Interviewer: The target is the small subunit of nitrite reductase (NAD(P)H) from Verrucomicrobiota, possibly just one domain.

Target sequence: MKKVAQTPFNKICEMNDIPHNAGVCALVDGKQIALFRIGDENELYAISNYDPFSKANVISRGIVGTMGEIPKVASPIYKQQFNLTNGQCIDNPKVSIPTYPIREQGGVVYVSAIENC

Starting antibody Fv, each chain numbered sequentially: VH: DVQLQESGPSLVKPSQTLSLTCSVTGDTDRNRRWSWIRKFPGNRLEYMGYVSSDGKTGYNPSLKSRISITRDTSKNQYYLDLNSVTTEDTATYYCANGLARYWGQGTLVTVSA VL: DIVLTQSPATLSVTPGNSVSLSCRASQSIINALHWYQQKSHESPRLLIKYASQLASGIPSRFSGSGSGTDFTLSINSVETEDFGMYFCQQFFYSDRTFGGGTKLEIK

Predicted starting complex, target first:
């Protein structure tokens, strides 16, 4: 098997361009990817901006919250909730949206458009 | 390079308050949550609670009546007070960040008459 | 009150062989589970977060899987530095319970 260490990353923004406990949308190799900076540890998450329930690119505008300590986002349209760590819809676990590799180095955020999984 | 160091007494008498300090160096992230965790004899770990960057706290329900976790952001220090201790509170006490990525070295506190 | 049951309590292995450690929760915690390693005279070290995500600086021979109530930590080709205690922790409920641990020792 090939090592995922060759996954291409794109320089996207600075850490502070992502509001704390909120999201922004980035265009990464033609894909709309929602980026979130969450919690007391400033954890970064990257998931598809496309909400399959409303068929709209709105996830970055969702309301962030937690279930336990699991970070989640509620779509602004029908309030479907997605686990930010794995993209699974909480209310309908058979539905998932893609997540993407995201890293920070020196205050700069890098995202790959190659899906996790 | 984040480093955490616990300090305080190694021996406390029953019914007294156990007070420990966590000193953090090498971290300027003002949004961190800081936690206390203890390890009993016999290798049992117990999460005690946290204080968040905005001063909010969350405590293990088993300790809620006896525990206080506070902070001094100007000194980058975090404090544990555990009231009315008994010999069952003898443990190694660790401070850690909220996801426990960074841990202190731990300090053994013995509760004994 | 949530209980995490780790098994086996002790696991003896010859270096180079692979092992799996089990953590079972009394109620679903979805993927809110961390794995820690603690060697003698050291502080715990985070290995796996959210059941399956490798923590920074952890060798790729470590992996985690599971969701709901059943979780597994796998070590592919155990190395001599891997011996020690392994704990799971749930953080879905406020008590943030730890498992009782599995001791990994040389056979």
């Amino acid at each position: 098997m090939k090592k995922v260490a060759q996954t291409p990353f794109n320089k996207i923004c600075e850490m502070n361009d992502i509001p704390h406990n909120a999201g922004v949308c980035a265009l990464v190799d033609g894909k709309q990817i929602a980026l979130f900076r969450i919690g007391d540890e400033n954890e970064l998450y990257a998931i598809s901006n496309y909400d399959p329930f409303s068929k709209a690119n709105v996830i970055s505008r969702g309301i962030v919250g937690t279930m336990g300590e699991i970070p989640k986002v509620a779509s602004p349209i029908y309030k479907q909730q997605f686990n930010l760590t794995n993209g699974q819809c909480i209310d309908n676990p058979k539905v998932s949206i893609p997540t993407y590799p995201i890293r920070e180095q020196g205050g700069v955020v890098y995202v790959s458009a190659i899906e996790n999984c | 390079d984040v480093q955490l160091q616990e300090s305080g007494p190694s021996l406390v008498k029953p019914s007294q308050t156990l007070s420990l300090t966590c000193s953090v160096t090498g971290d300027t992230d003002r949004n961190r949550r800081w936690s206390w965790i203890r390890k009993f004899p016999g290798n049992r770990l117990e999460y005690m609670g946290y204080v968040s960057s905005d001063g909010k706290t969350g405590y293990n329900p088993s300790l809620k009546s006896r525990i206080s976790i506070t902070r001094d952001t100007s000194k980058n220090q975090y404090y544990l007070d555990l009231n009315s201790v008994t010999t069952e509170d003898t443990a190694t006490y660790y401070c850690a960040n909220g996801l426990a990525r960074y841990w202190g070295q731990g300090t053994l506190v013995t509760v004994s008459a | 009150d949530i209980v995490l049951t780790q098994s086996p309590a002790t696991l003896s292995v010859t270096p180079g062989n692979s092992v799996s450690l089990s953590c079972r929760a009394s109620q679903s915690i979805i993927n809110a589970l961390h794995w820690y390693q603690q060697k003698s005279h050291e502080s715990p070290r985070l290995l796996i977060k959210y059941a399956s995500q490798l923590a920074s600086g952890i060798p790729s021979r470590f992996s985690g899987s599971g969701s709901g109530t059943d979780f597994t930590l796998s070590i592919n080709s155990v190395e001599t530095e891997d011996f020690g205690m392994y704990f799971c922790q749930q953080f879905f409920y406020s008590d943030r319970t730890f498992g009782g641990g599995t001791k990994l020792e040389i056979k």

Designer: All structures and binding effects here are computed and would need experiments to confirm them.

Interviewer: Heavy N31 grazes the target around D40 and E41, and heavy S52 grazes D40. Would heavy N31F + S52N mature affinity?

Designer: No, predicted affinity stays flat. F31 rests against target E41 and N52 hydrogen-bonds to D40, but neighboring contacts are both gained and lost, perhaps cancelling out. The starting design remains the template.

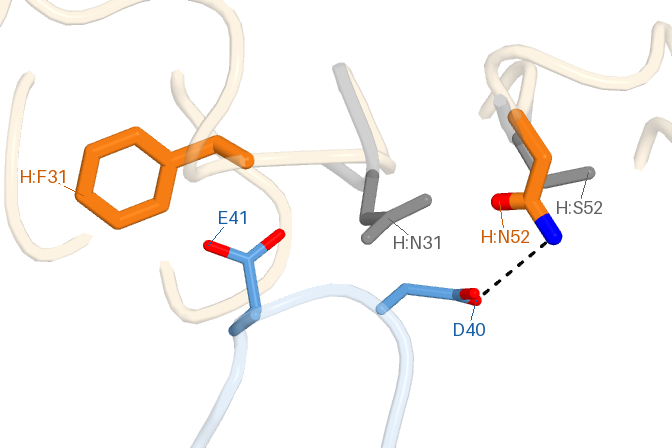
Heavy N31F + S52N by target D40 and E41, with the old binder overlaid on the new pose: old side chains gray, new orange, target blue. In every panel, a dashed line is a polar contact in that particular model; some don't hold up in repeat predictions, and the text doesn't count them.

Interviewer: Light N31 hydrogen-bonds to target N83 and T85. What does light N31D do?

Designer: It severely impairs predicted binding, leaving no reliable pose. Aspartate cannot donate hydrogen bonds and adds a charge, either of which may be the problem.

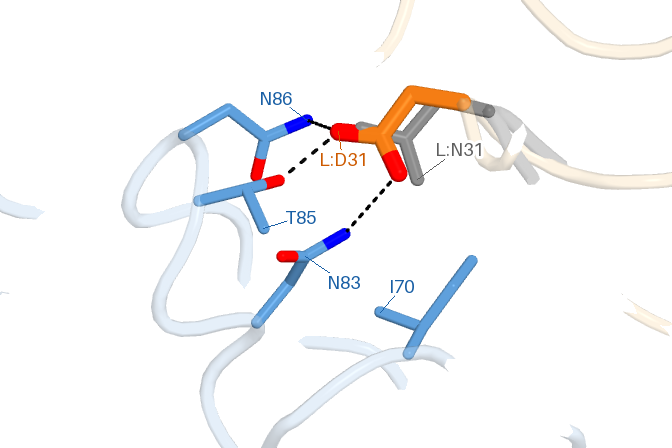
Light N31D near target N83 and T85.

Interviewer: Heavy G98's backbone hydrogen-bonds to target E41, and light K49, in the framework, salt-bridges to E43. Would heavy G98P + light K49Y hurt?

Designer: Yes, it's predicted to hurt badly, and the pose becomes uncertain. Proline lacks a backbone NH and tyrosine lacks the charge, so either could be responsible.

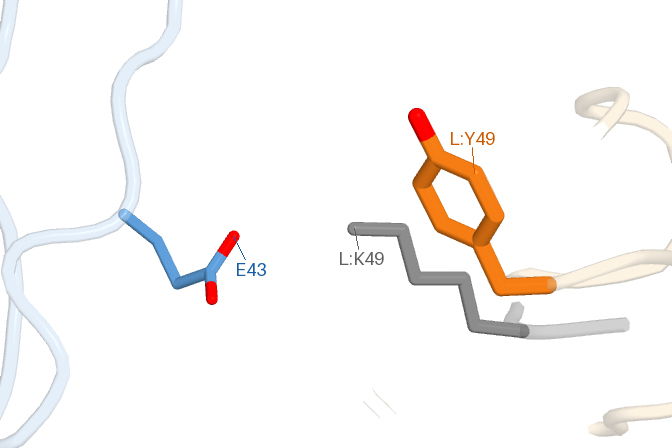
Light K49Y near target E43.

Interviewer: Heavy L99 lies against target E41 and E43. Is heavy L99I + light N31H, again replacing the partner of N83 and T85, affinity-maturing?

Designer: No, predicted affinity erodes sharply, with no dependable pose. A second loss involving light N31 suggests its small amide matters, though isoleucine may contribute.

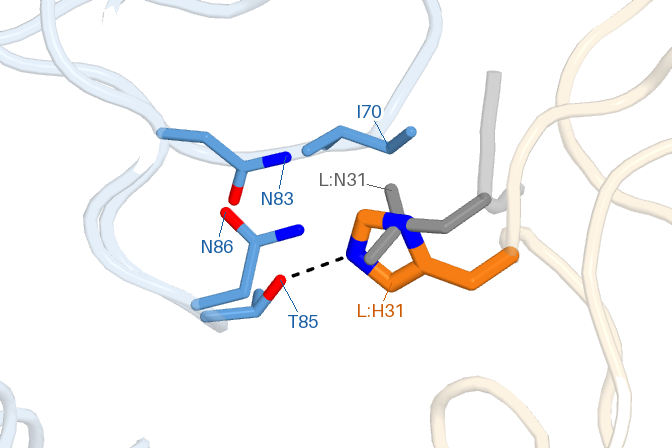
Light N31H near target N83 and T85.

Interviewer: Light Y50 contacts target P71 and T85, while light F91 lies against E69, backbones hydrogen-bonded. Explain the effect of light Y50L + F91L.

Designer: It greatly impairs modelled binding. L50 keeps only target T85, L91 hardly reaches E69, and light Q53 loses its bond to T85's backbone. Leucine may be too short to replace one or both rings.

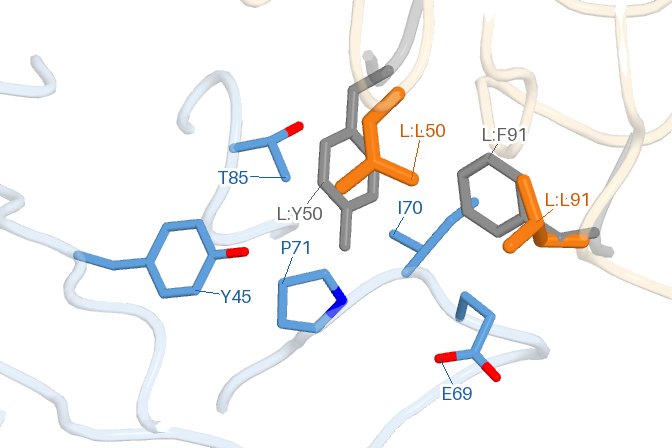
Light Y50L + F91L beside target E69, P71 and T85.

Interviewer: Heavy S53 brushes target D40, and light I30 sits on M67 and I70. Would heavy S53N + light I30L hurt?

Designer: No, likely no real effect is the prediction. N53 finds no stable partner, while L30 covers the same hydrophobic patch, an apparently equivalent fit. Light K49's salt bridge disappears without evident cost.

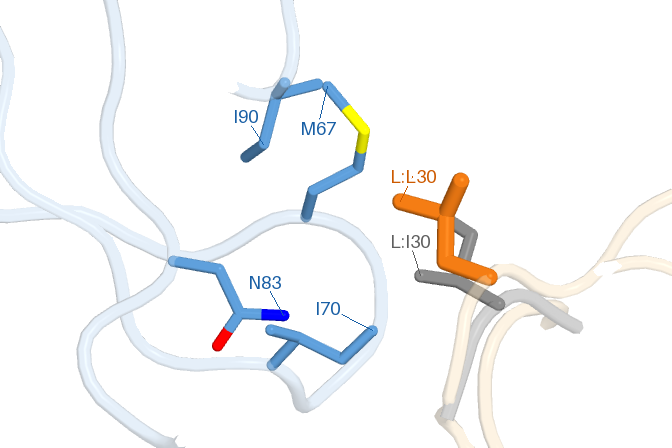
Light I30L beside target M67 and I70.

Interviewer: Back to heavy S52, at the fringe of target D40. Would S52D mature affinity?

Designer: No, computed affinity stays flat. Two negative charges end up close together, but perhaps solvent screens them.

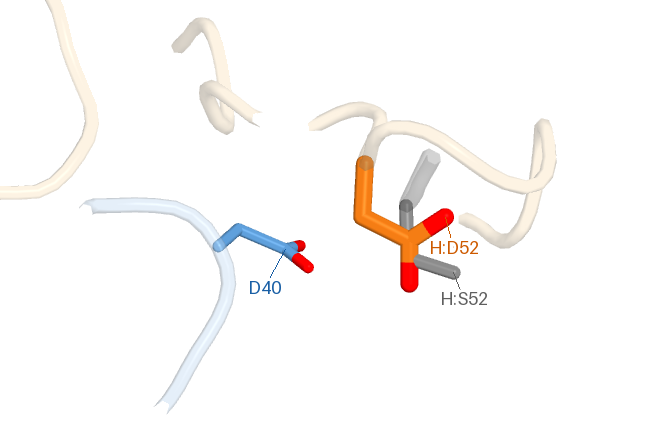
Heavy S52D near target D40.

Interviewer: What does heavy N31K do, where asparagine only skims target D40, E41 and their neighbors?

Designer: It leaves predicted binding unchanged. Lysine skims those acids too, forming no salt bridge, so an opposite charge nearby seems insufficient.

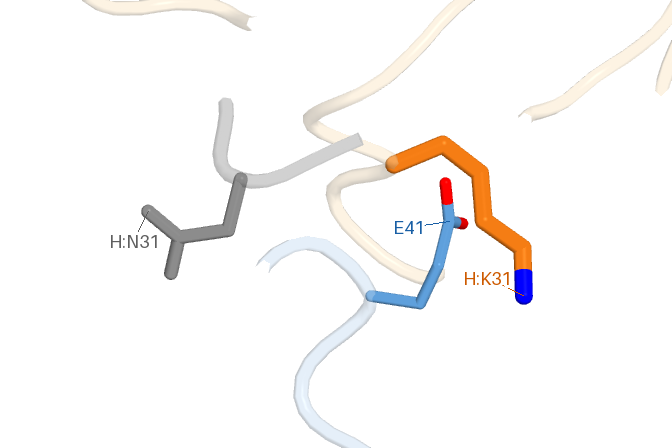
Heavy N31K near target E41, with the old binder overlaid on the new pose.

Interviewer: Would light Y50Q, replacing the ring on target P71 and T85, hurt?

Designer: Yes, it's predicted to hurt considerably. Glutamine keeps target T85 and hydrogen-bonds to Y45, but loses P71. The new bond apparently cannot replace an aromatic face against proline.

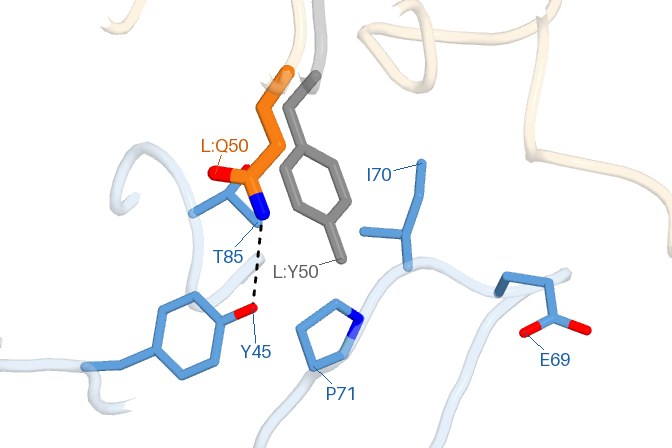
Light Y50Q among target Y45, P71 and T85.

Interviewer: Heavy R32 bonds backbone to backbone with target D40 and salt-bridges to E41. Light F92 covers M67 and I70. Is heavy R32H + light F92E affinity-maturing?

Designer: No, predicted affinity erodes steeply, and no trustworthy pose emerges. A carboxylate on a hydrophobic patch is a plausible cause, but the mutations aren't separated.

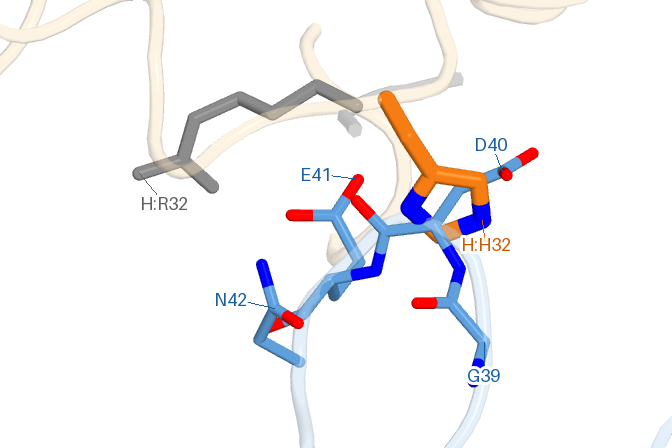
Heavy R32H near target D40 and E41, with the variant overlaid on the earlier pose.

Interviewer: Heavy L99 touches target E41 and E43, and light Q53 hydrogen-bonds to T85's backbone. Explain what heavy L99N + light Q53N does.

Designer: It enhances predicted binding and becomes the template. N99 keeps both contacts and adds a hydrogen bond to target E43, while N53 retains the T85 bond. An amide probably suits those acids better than leucine, though either mutation could earn the credit. Heavy R32 also trades its E41 salt bridge for packing against D40.

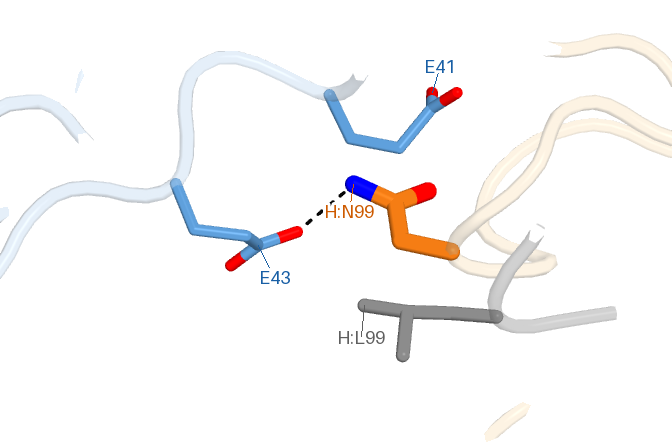
Heavy L99N beside target E41 and E43.

Interviewer: In this template, heavy R30 touches target M15, salt-bridges to E104 and makes a backbone bond with N42. Light Y50 contacts I70, P71 and T85 and bonds to E69's backbone. Would heavy R30Y + light Y50L hurt?

Designer: Yes, it's predicted to hurt badly. Y30 retains only target M15, L50 only T85, and light N31 and N53 lose hydrogen bonds. Tyrosine 50 may brace its neighbors, although losing the arginine could also matter.

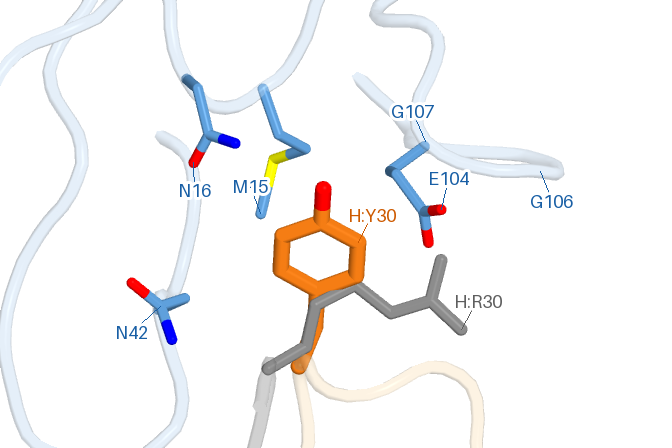
Heavy R30Y near target M15, N42 and E104.

Interviewer: Light K49 salt-bridges to target E43. Would K49N mature affinity?

Designer: No, predicted affinity stays flat, although asparagine makes no lasting contact. The bridge seems dispensable, which points the earlier G98P + K49Y loss toward proline or tyrosine's bulk.

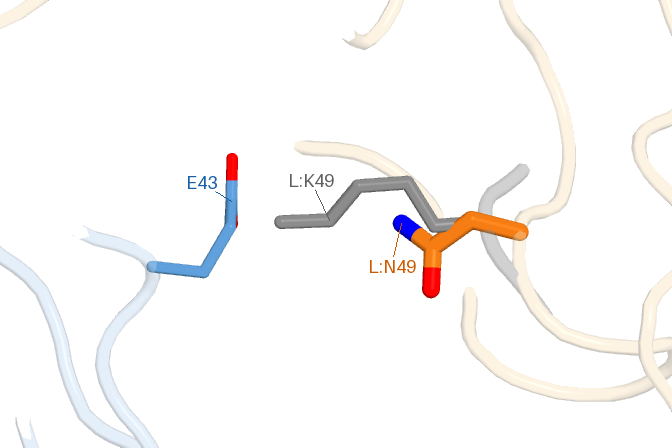
Light K49N near target E43.

Interviewer: Light F91 now simply lies against target E69. What does F91S do?

Designer: It enhances predicted binding and joins the template. Serine only brushes target G68 and E69, so its contacts don't explain the gain. Removing the ring might ease crowding around the glutamate.

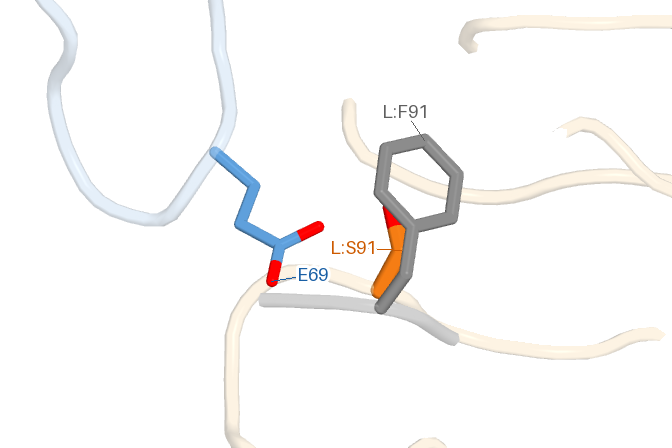
Light F91S beside target E69.

Interviewer: Heavy R30 still engages target N42 and E104, and light Y50 spans E69 to P71 and T85. Would heavy R30M + light Y50P hurt?

Designer: Yes, a large loss is predicted. M30 just grazes target N42, and P50 keeps only T85. Every replacement of Y50 loses P71, a likely cause, but R30's share is unresolved.

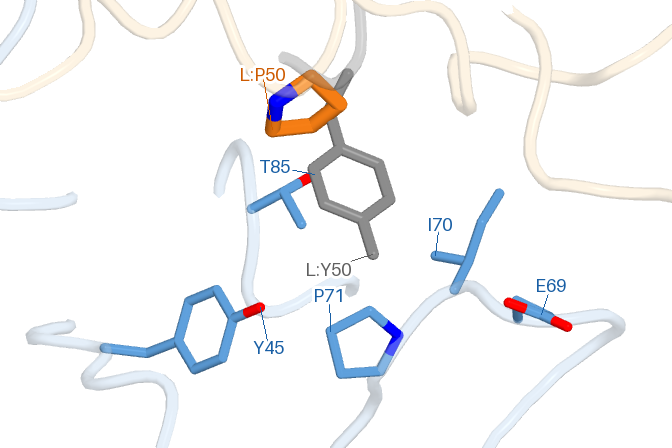
Light Y50P near target E69, I70, P71 and T85.

Interviewer: Heavy R33 salt-bridges to target D40 and E69 and makes a backbone bond with E41. Is R33Y affinity-maturing?

Designer: No, predicted affinity erodes sharply. Tyrosine rests on target D40 and E41 and keeps that backbone bond, but the salt bridges vanish, as do the backbone bonds of heavy R30 and R32. The charge probably anchors this loop.

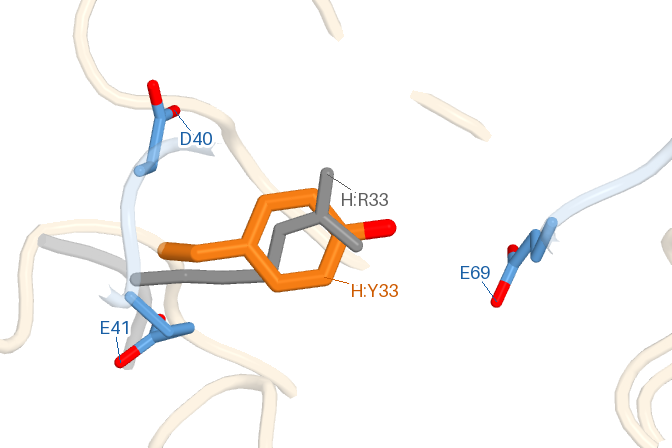
Heavy R33Y among target D40, E41 and E69.

Interviewer: Heavy R32 lies against target D40, backbones bonded, and near the positive R37. Explain the effect of R32G.

Designer: It leaves modelled binding about unchanged, so the template stays. Glycine scarcely meets target D40 and E41, and heavy R30 and N97 lose hydrogen bonds. Relieved repulsion from R37 may compensate.

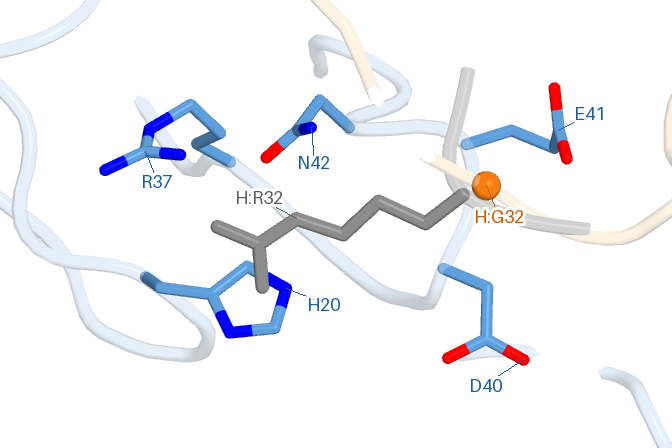
Heavy R32G near target R37, D40 and E41.

Interviewer: Light F92 covers target M67, G68 and I70. Would F92H hurt?

Designer: Yes, it's predicted to hurt greatly. Histidine loses target I70 and only skims the others. A smaller, more polar ring seems ill suited here, which also implicates F92E in the earlier pair.

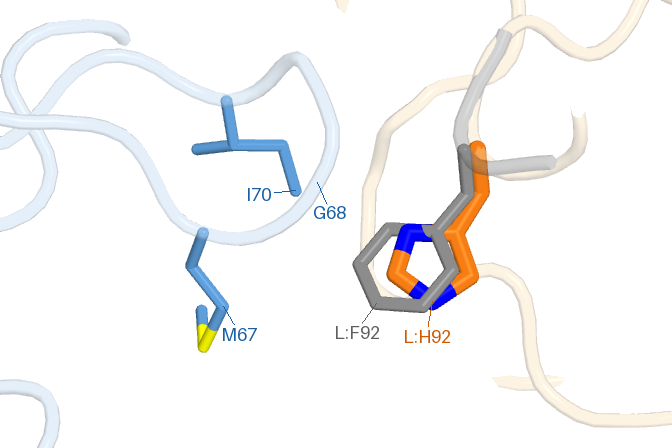
Light F92H beside target M67, G68 and I70.

Interviewer: Which design comes out best?

Designer: The one carrying heavy L99N + light Q53N + light F91S, predicted to bind far better than the start, with a confidently modelled interface.

Its sequence: VH: DVQLQESGPSLVKPSQTLSLTCSVTGDTDRNRRWSWIRKFPGNRLEYMGYVSSDGKTGYNPSLKSRISITRDTSKNQYYLDLNSVTTEDTATYYCANGNARYWGQGTLVTVSA VL: DIVLTQSPATLSVTPGNSVSLSCRASQSIINALHWYQQKSHESPRLLIKYASNLASGIPSRFSGSGSGTDFTLSINSVETEDFGMYFCQQSFYSDRTFGGGTKLEIK

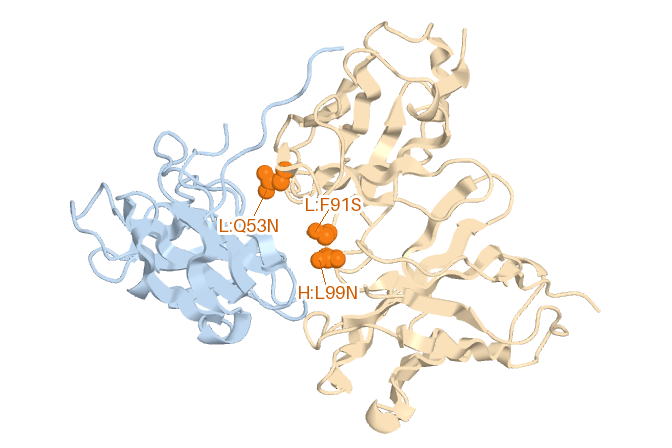
The final complex, target pale blue and binder pale orange, with side chains that differ from the start as orange spheres.

Interviewer: What does this target want from a binder?

Designer: On its acidic loops, the predictions favor arginine at heavy 33, bridging target D40 and E69, with heavy N97 and G98 bonding to E41 and, tentatively, asparagine at heavy 99 for E43. On the light chain, they favor tyrosine at 50 over target I70, P71 and T85, phenylalanine at 92 and an aliphatic residue at 30 on M67 and I70, asparagine at 31 for N83 and T85, and a small serine at 91.

Heavy 31, 52 and 53 look tolerant, and the charges at heavy 32 and light 49 look optional. The predictions argue against an acid at light 31, a polar residue at light 92, and giving up either the ring at light 50 or the charge at heavy 33.